# Mutations in a nanobody against a HEPN domain-containing protein

A lysine set among isoleucines on the last helix marks this binding site on a HEPN domain-containing protein from the Bacteroidota/Chlorobiota group. Structures were modelled, and each mutation's effect on binding was assessed by computation rather than by experiment.

Target sequence: MNEQTRMDYIKYRFEKAYESLNDAKLLAQNKRWNSCVNRLYYAAFYSVIALLLTDNYDGLTHDGTRSQFNLKYIKDGKIDKEFGKLYSKLFDWRQKGDYGDLFDFTEEQVSPLINPTEKLLIEIQKRIIISTEE

Starting nanobody (VHH) sequence: QVQLQESGGGLVQPGGSLRLSCAASGFTSTIIIQRWYRQAPGEEREFVAFIDVDSGSTNYADSVKGRFTISRDNGKNTLYLQMNSLKPEDTAVYFCVAHLVGFKKSWGQGTQVTVSS

Modelled complex:
């Protein structure tokens, strides 16, 4: 993948991350907490995919993406460990929410995750900017 | 949209000092990183200094470390570059840059710094 194509794909994935975050905020306004968790996870996931493209990692699974994010950015302290904990929580809760009949998340559980997820996206964007020196 | 306007450039003797300013207007809450770049005649644009708007964390090119200081007044949305112990090789047009949420960028028009005896 050439550099310009990689940059276009990084920007595309980050646009999808922000779309997912905005969707989560709308779902929260309508008290749709399971759907909100789902959109928060995909906001984080798309942002991490974009970040890993700067390292030429592409085509990763959901599990592979989490593993590489933790190994490359969380373990070395490049991104605060609290964001790693957040990502893992969203990862686990998205899977639980996909079995909708088994779990109903509450406002008290989900609402506090919205701002930290937005902060994660900003931290990832900053890391991408530093890495690509634009 | 964010607009940037540099000021404070000029002619100074070697060993002298200048303070550059970069005033931001528009949707300034979307600014997450700011940088100074410089470009000398016939050369490529080079990185000078970096500041993270939220944390205040900074980084500098090796050629300016210890002589230049980047800072930002977040209340006034104004970026500064304090340049001390200036050398002829610091002669360049200095540009401020704002990195915005969503991978958008804004550049200033540049301000000329000339270091000559």
């Amino acid at each position: 993948m050439n550099e310009q194509t990689r940059m276009d794909y990084i920007k595309y994935r980050f646009e999808k991350a922000y779309e997912s975050l905005n969707d989560a905020k709308l779902l929260a306004q309508n008290k749709r907490w399971n759907s909100c968790v789902n959109r928060l996870y995909y906001a984080a996931f798309y942002s991490v995919i974009a970040l890993l493209l700067t390292d030429n990692y592409d085509g990763l699974t959901h599990d592979g993406t989490r593993s590489q994010f933790n190994l490359k950015y969380i373990k070395d302290g490049k991104i605060d460990k609290e964001f790693g904990k957040l990502y893992s929580k969203l990862f686990d809760w998205r899977q639980k929410g996909d079995y909708g009949d088994l779990f109903d998340f509450t406002e008290e559980q989900v609402s506090p995750l919205i701002n930290p997820t937005e902060k994660l996206l900003i931290e990832i964007q900053k890391r991408i900017i530093i890495s690509t020196e634009e | 949209q964010v607009q940037l306007q540099e000021s404070g450039g000029g002619l100074v003797q070697p060993g002298g000092s200048l303070r550059l300013s970069c005033a931001a207007s528009g949707f300034t809450s979307t600014i997450i990183i700011q940088r100074w770049y410089r470009q000398a005649p016939g050369e490529e644009r080079e990185f000078v200094a970096f500041i993270d708007v939220d944390s205040g964390s900074t980084n500098y090119a090796d050629s300016v470390k210890g002589r230049f200081t980047i800072s930002r007044d977040n209340g006034k949305n104004t970026l500064y570059l304090q340049m001390n112990s200036l050398k002829p090789e610091d002669t360049a047009v200095y540009f401020c840059v704002a990195h915005l949420v969503g991978f958008k960028k804004s550049w200033g028009q540049g301000t000329q710094v000339t270091v000559s005896s």

Residues are numbered sequentially along each chain, not by an antibody scheme. In the starting model, the nanobody's D52 and D54 formed salt bridges with that lysine, target K126. Nanobody I32, I33, F50 and H99 lay along the same helix, while the CDR3 loop also reached a second helix bearing target K11, F14 and Y18. Each design was made from the current lead and compared with it.

## Design 1

Changing F to H at position 103, in CDR3, reduced predicted binding. The phenylalanine had spanned both target helices, touching K11, F14, Q125, I128 and I129, whereas histidine kept only K11 and F14. A more polar ring probably suited this largely hydrophobic patch less well.

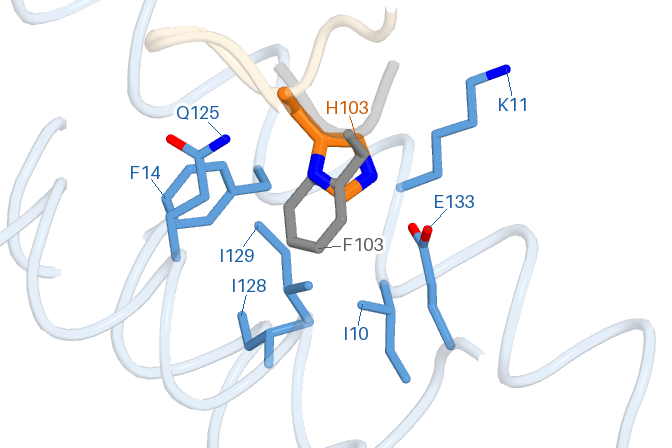
F to H at position 103 near target K11, F14, Q125, I128 and I129, with the old side chain gray, the new one orange and target residues blue. In every panel, a dashed line is a polar contact in that particular model; the description keeps to bonds found in a majority of the models.

## Design 2

With R to M at position 35, in CDR1, predicted affinity rose, and this design became the current lead. Arginine had only grazed target I129, I130, E133 and E134. Methionine packed against E133, and the nanobody's framework Y37 gained hydrogen bonds to that residue's side chain and backbone. A flexible, uncharged side chain apparently fitted better here, even though nanobody D52 now lay near the like-charged target E123.

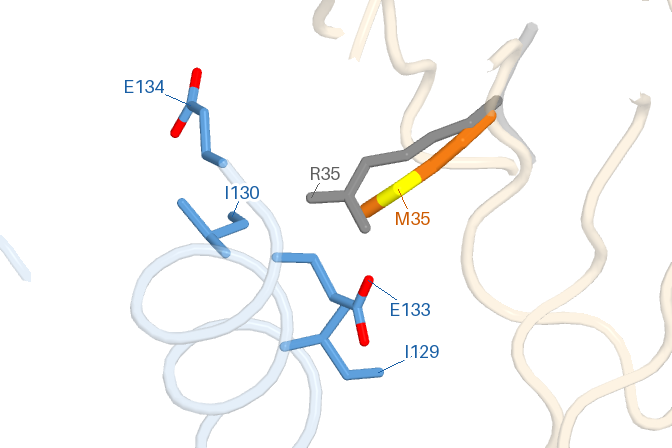
R to M at position 35, with target I129, I130, E133 and E134.

## Design 3

The mutation I to H at position 32, in CDR1, gave a poorer predicted binder. Isoleucine had rested on target Q125 and K126; histidine kept K126 but exchanged Q125 for I122. The aliphatic stems of glutamine and lysine may be better matched by a nonpolar partner.

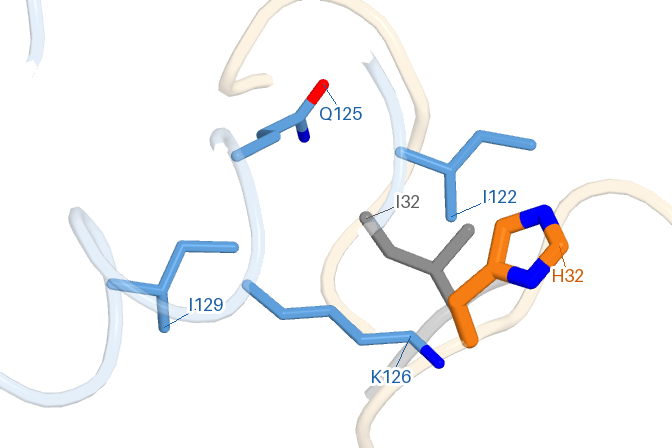
I to H at position 32, with target I122, Q125 and K126.

## Design 4

Predicted affinity fell with F to D at position 103. In the current lead, phenylalanine contacted target F14, Q125 and I128. Aspartate retained only F14 and brought its negative charge close to target E15. Lost packing and repulsion probably both contributed, although nanobody D52 was no longer near target E123.

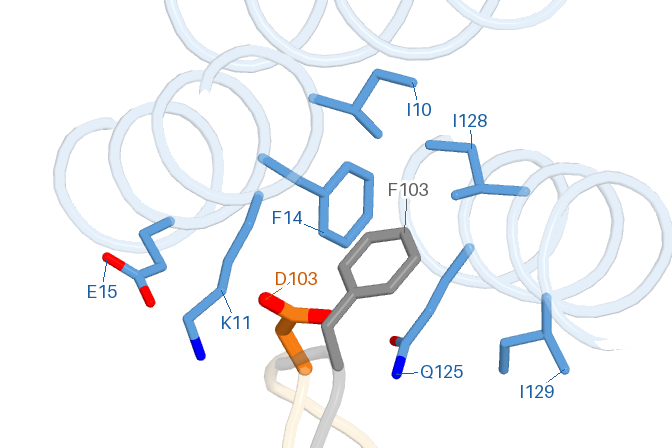
F to D at position 103, with target F14, E15, Q125 and I128.

## Design 5

For I to P at position 33, in CDR1, predicted binding was sharply reduced. Isoleucine had nestled against target K126, I129 and I130, but the proline design could not be placed reliably on the target. Proline has a shorter reach and constrains the backbone, and either property could have disrupted the fit.

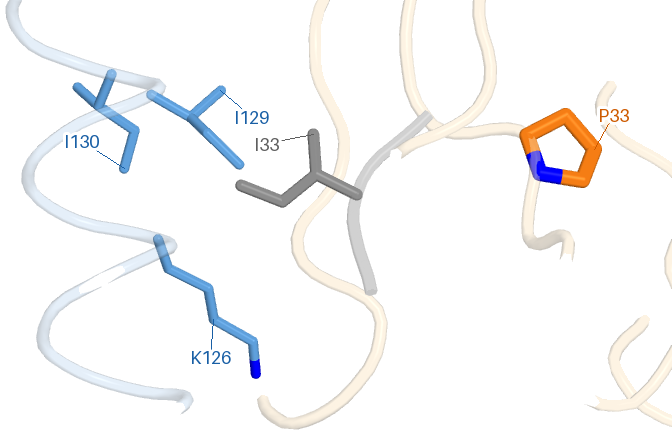
I to P at position 33, overlaid on the earlier design's pose, with target K126, I129 and I130.

## Design 6

Mutating F to E at position 50, in CDR2, produced a much poorer predicted binder. The ring had covered target I130 and E134, whereas glutamate made no lasting contact. Nanobody M35 and Y37 also lost their hold on target E133. An acid was probably ill suited both to the isoleucine and to the target's acidic tail.

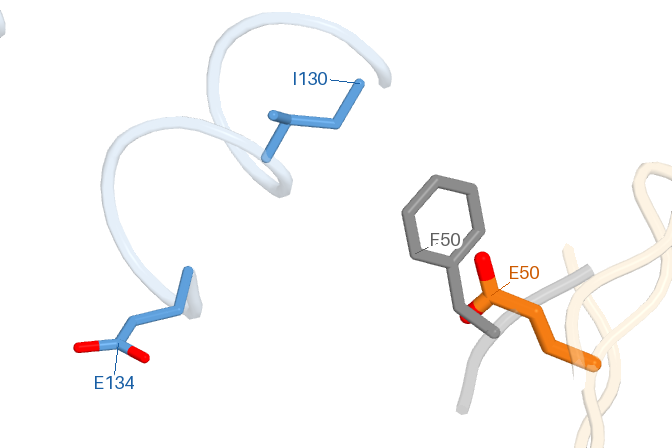
F to E at position 50, with target I130 and E134.

## Design 7

With H to Y at position 99, in CDR3, predicted affinity fell. Histidine had packed against target I129 and E133. Tyrosine kept I129 and traded packing on E133 for a hydrogen bond. The contacts did not clearly explain the decline, though the larger ring may have fitted less well.

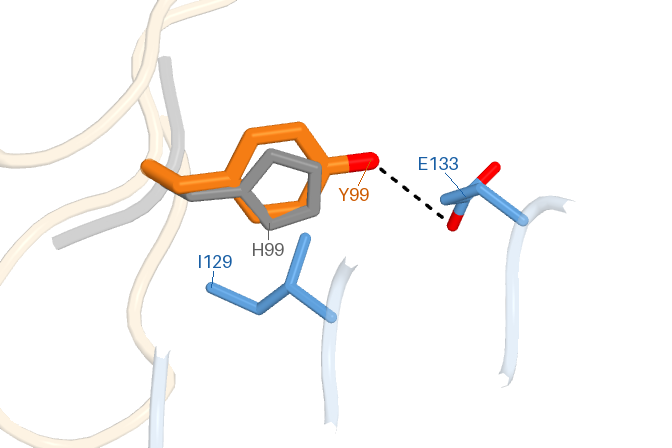
H to Y at position 99, with target I129 and E133.

## Design 8

Predicted binding was essentially unchanged by N to D at position 59, in CDR2, so asparagine was retained. Its hydrogen bond to target E134 disappeared, and aspartate found no consistent partner. That bond, made to the last residue of the chain, apparently contributed little.

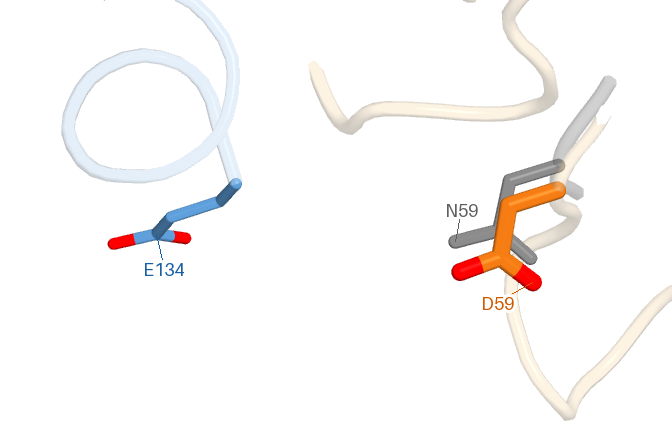
N to D at position 59, with target E134.

## Design 9

The mutation F to V at position 103 left predicted affinity about level and was not adopted. Valine gave up target Q125 and I128 and lay against K11, F14, E15 and Y18. Nanobody V101 gained target I122, G102 lost its backbone hydrogen bond to target Q125, and D52 was no longer near target E123. These shifts may have balanced out, suggesting that nonpolar character mattered more here than a ring.

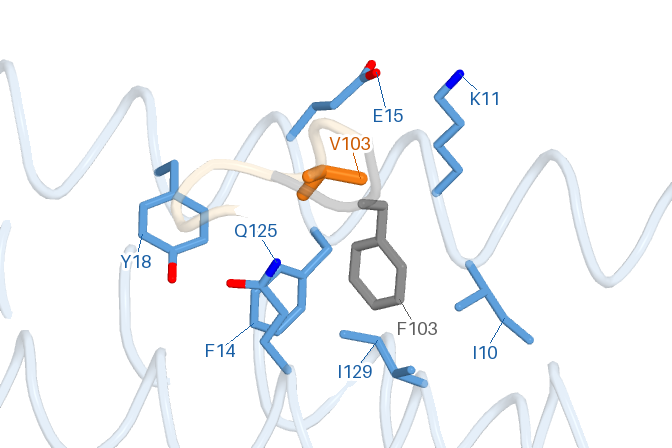
F to V at position 103, with target K11, F14, E15, Y18 and Q125.

## Design 10

Changing L to F at position 100, in CDR3, made little difference to predicted binding, and leucine stayed. Both residues hydrogen-bonded to target Q125 through their backbone, which probably explained the tolerance. New contacts of nanobody V101 with target I122, and of nanobody F103 with target M7, brought no evident benefit.

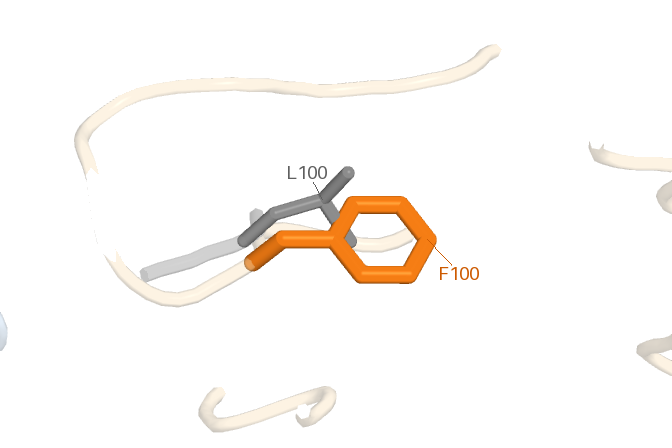
L to F at position 100, with no target residue close enough to be drawn.

## Design 11

Predicted binding was reduced by D to S at position 52, in CDR2. Aspartate had packed against target K126 and formed a salt bridge with it; serine offered only a hydrogen bond. The charge pairing was apparently worth more than relief from the nearby negative charge of target E123.

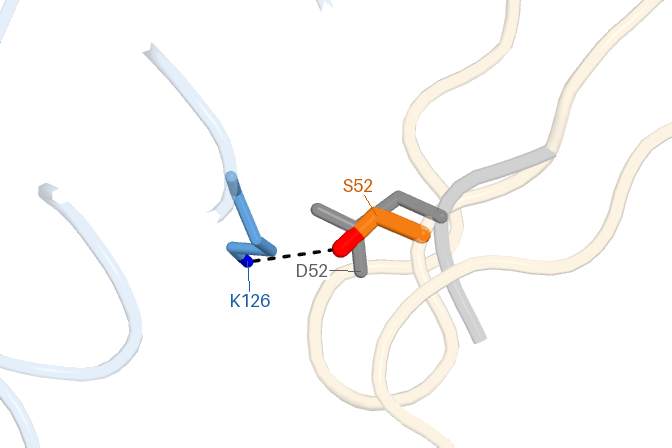
D to S at position 52, with target K126.

## Design 12

With I to E at position 33, predicted affinity fell steeply. The isoleucine's packing on target K126, I129 and I130 gave way to an uncertain binding mode. Although glutamate could in principle pair with the lysine, burying a charge against the isoleucines was probably too costly.

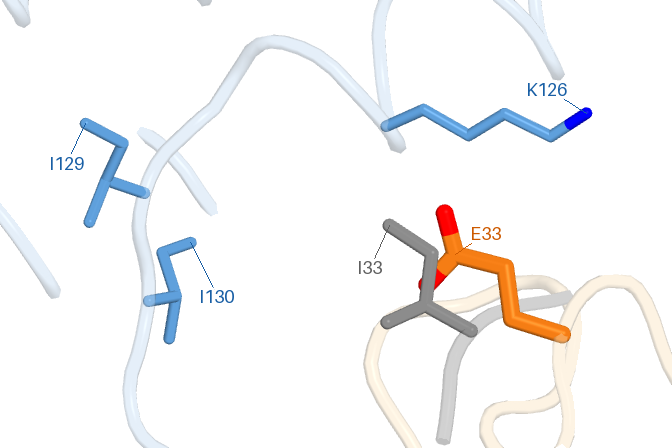
I to E at position 33, with target K126, I129 and I130.

## Design 13

The mutation I to F at position 33 yielded a far poorer predicted binder. Phenylalanine still touched target K126 and I129 but missed I130, and nanobody M35 and Y37 lost their contacts with target E133. Hydrophobicity alone was thus insufficient, and the position appeared to need isoleucine's size and shape as well.

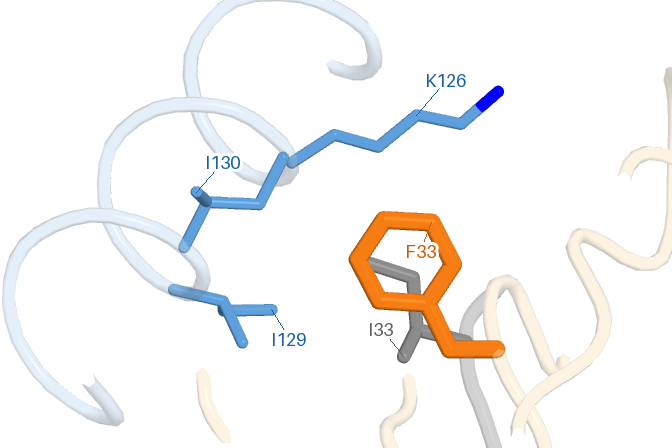
I to F at position 33, with target K126, I129 and I130.

## Design 14

Predicted binding was greatly reduced by M to Y at position 35. Methionine had lain against target E133, but with tyrosine no dependable model of the complex emerged. A broad, rigid ring may not fit a space that accepted the flexible chains of methionine and, less favorably, arginine.

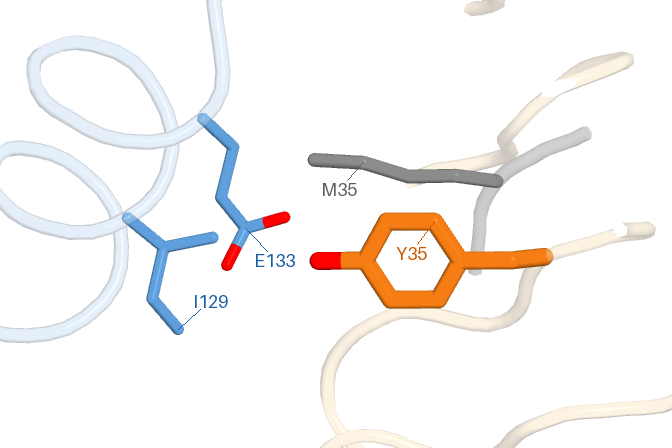
M to Y at position 35, with target I129 and E133.

## Design 15

Changing H to K at position 99 caused a large fall in predicted affinity. Lysine preserved the packing on target I129 and E133 and added a salt bridge to E133, but nanobody K105 lost its own bridge to that glutamate. The new pairing seemingly just displaced an existing one, which did not fully account for the size of the loss.

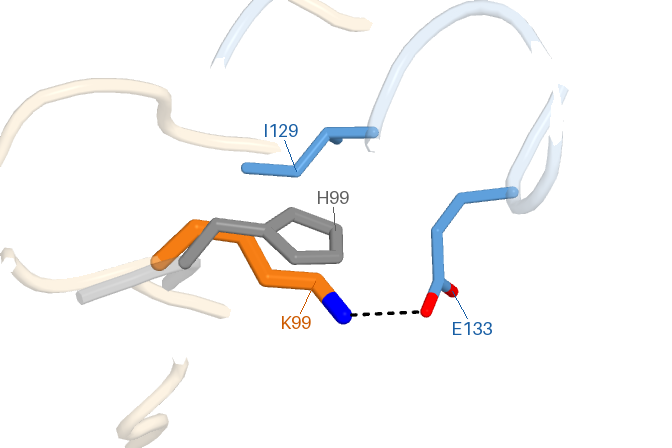
H to K at position 99, with target I129 and E133.

## Design 16

With I to N at position 32, the nanobody was a much poorer predicted binder. Asparagine stayed against target K126 but lost Q125 and, unlike histidine, did not pick up I122. A small polar side chain probably left this face of the helix poorly covered.

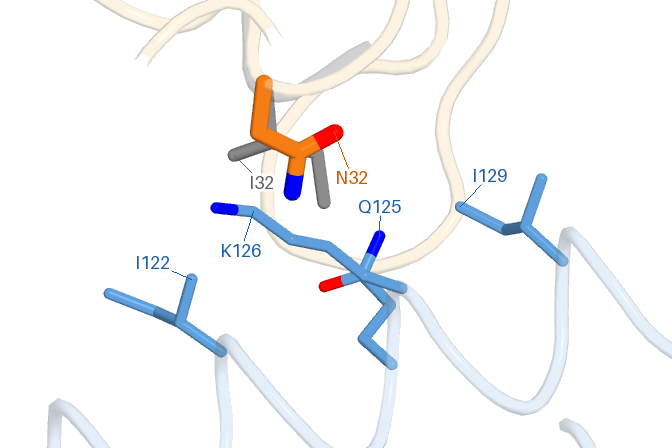
I to N at position 32, with target I122, Q125 and K126.

## Design 17

Predicted binding was improved by F to W at position 103, and this design became the current lead. Tryptophan kept target F14, Q125 and I128 and extended to I10 and K11, while nanobody I32 and V101 both gained target I122. Nanobody D52 was no longer near target E123, and G102 lost its backbone hydrogen bond to target Q125. Broader nonpolar coverage of both helices probably outweighed that loss.

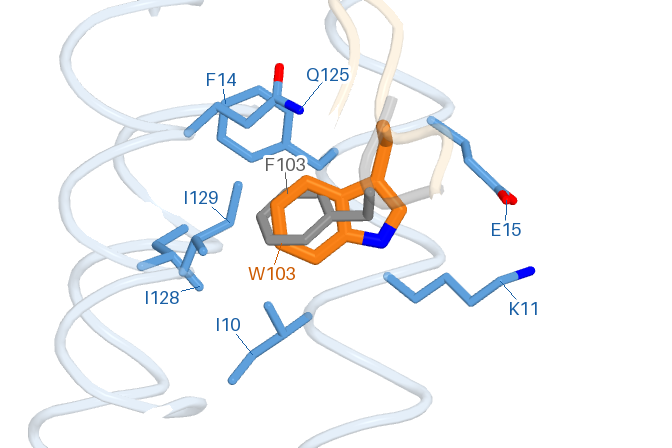
F to W at position 103, with target I10, K11, F14, Q125 and I128.

## Design 18

Predicted affinity fell markedly with I to D at position 32. Isoleucine had by now been packing on target I122, Q125 and K126, whereas the aspartate design had no well-defined position on the target. As with histidine and asparagine, losing a nonpolar side chain was the likely cause, and the nearby lysine did not compensate.

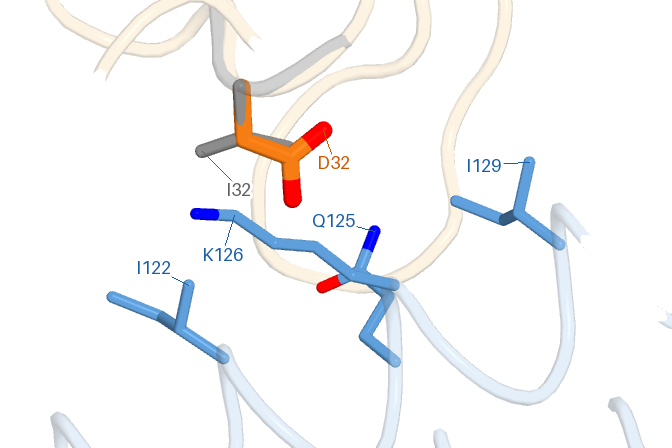
I to D at position 32, overlaid on the earlier design's pose, with target I122, Q125 and K126.

## Final design and preferences of the site

Design 17 was the best overall, carrying R to M at position 35 and F to W at position 103. It was a far better predicted binder than the starting nanobody, and its interface was modelled with confidence.

Final sequence: QVQLQESGGGLVQPGGSLRLSCAASGFTSTIIIQMWYRQAPGEEREFVAFIDVDSGSTNYADSVKGRFTISRDNGKNTLYLQMNSLKPEDTAVYFCVAHLVGWKKSWGQGTQVTVSS

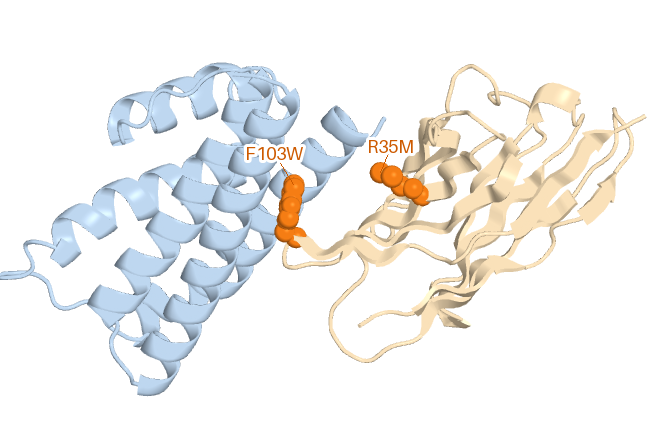
The whole final complex, with the target pale blue, the nanobody pale orange and the side chains that differ from the start as orange spheres.

The predictions favored close-fitting nonpolar side chains along the target's last helix: nanobody I32 against I122, Q125 and K126, I33 against K126, I129 and I130, and F50 over I130. Between the helices, position 103 did best with tryptophan, tolerated valine and fared worse with histidine or aspartate.

Target K126 was best served by an acid at nanobody position 52, alongside D54, which was not varied. Around target E133, the predictions favored flexible methionine at position 35 and histidine at 99, with hydrogen bonds from nanobody Y37 and a salt bridge from K105. Positions 59 and 100 each tolerated the mutation tried.

The predictions argued against polar residues at position 32, proline at 33, acids at 33 or 50, bulky rings at 33 or 35, and tyrosine or lysine at 99. A new hydrogen bond or salt bridge did not by itself make a better predicted binder; both gains came with better packing.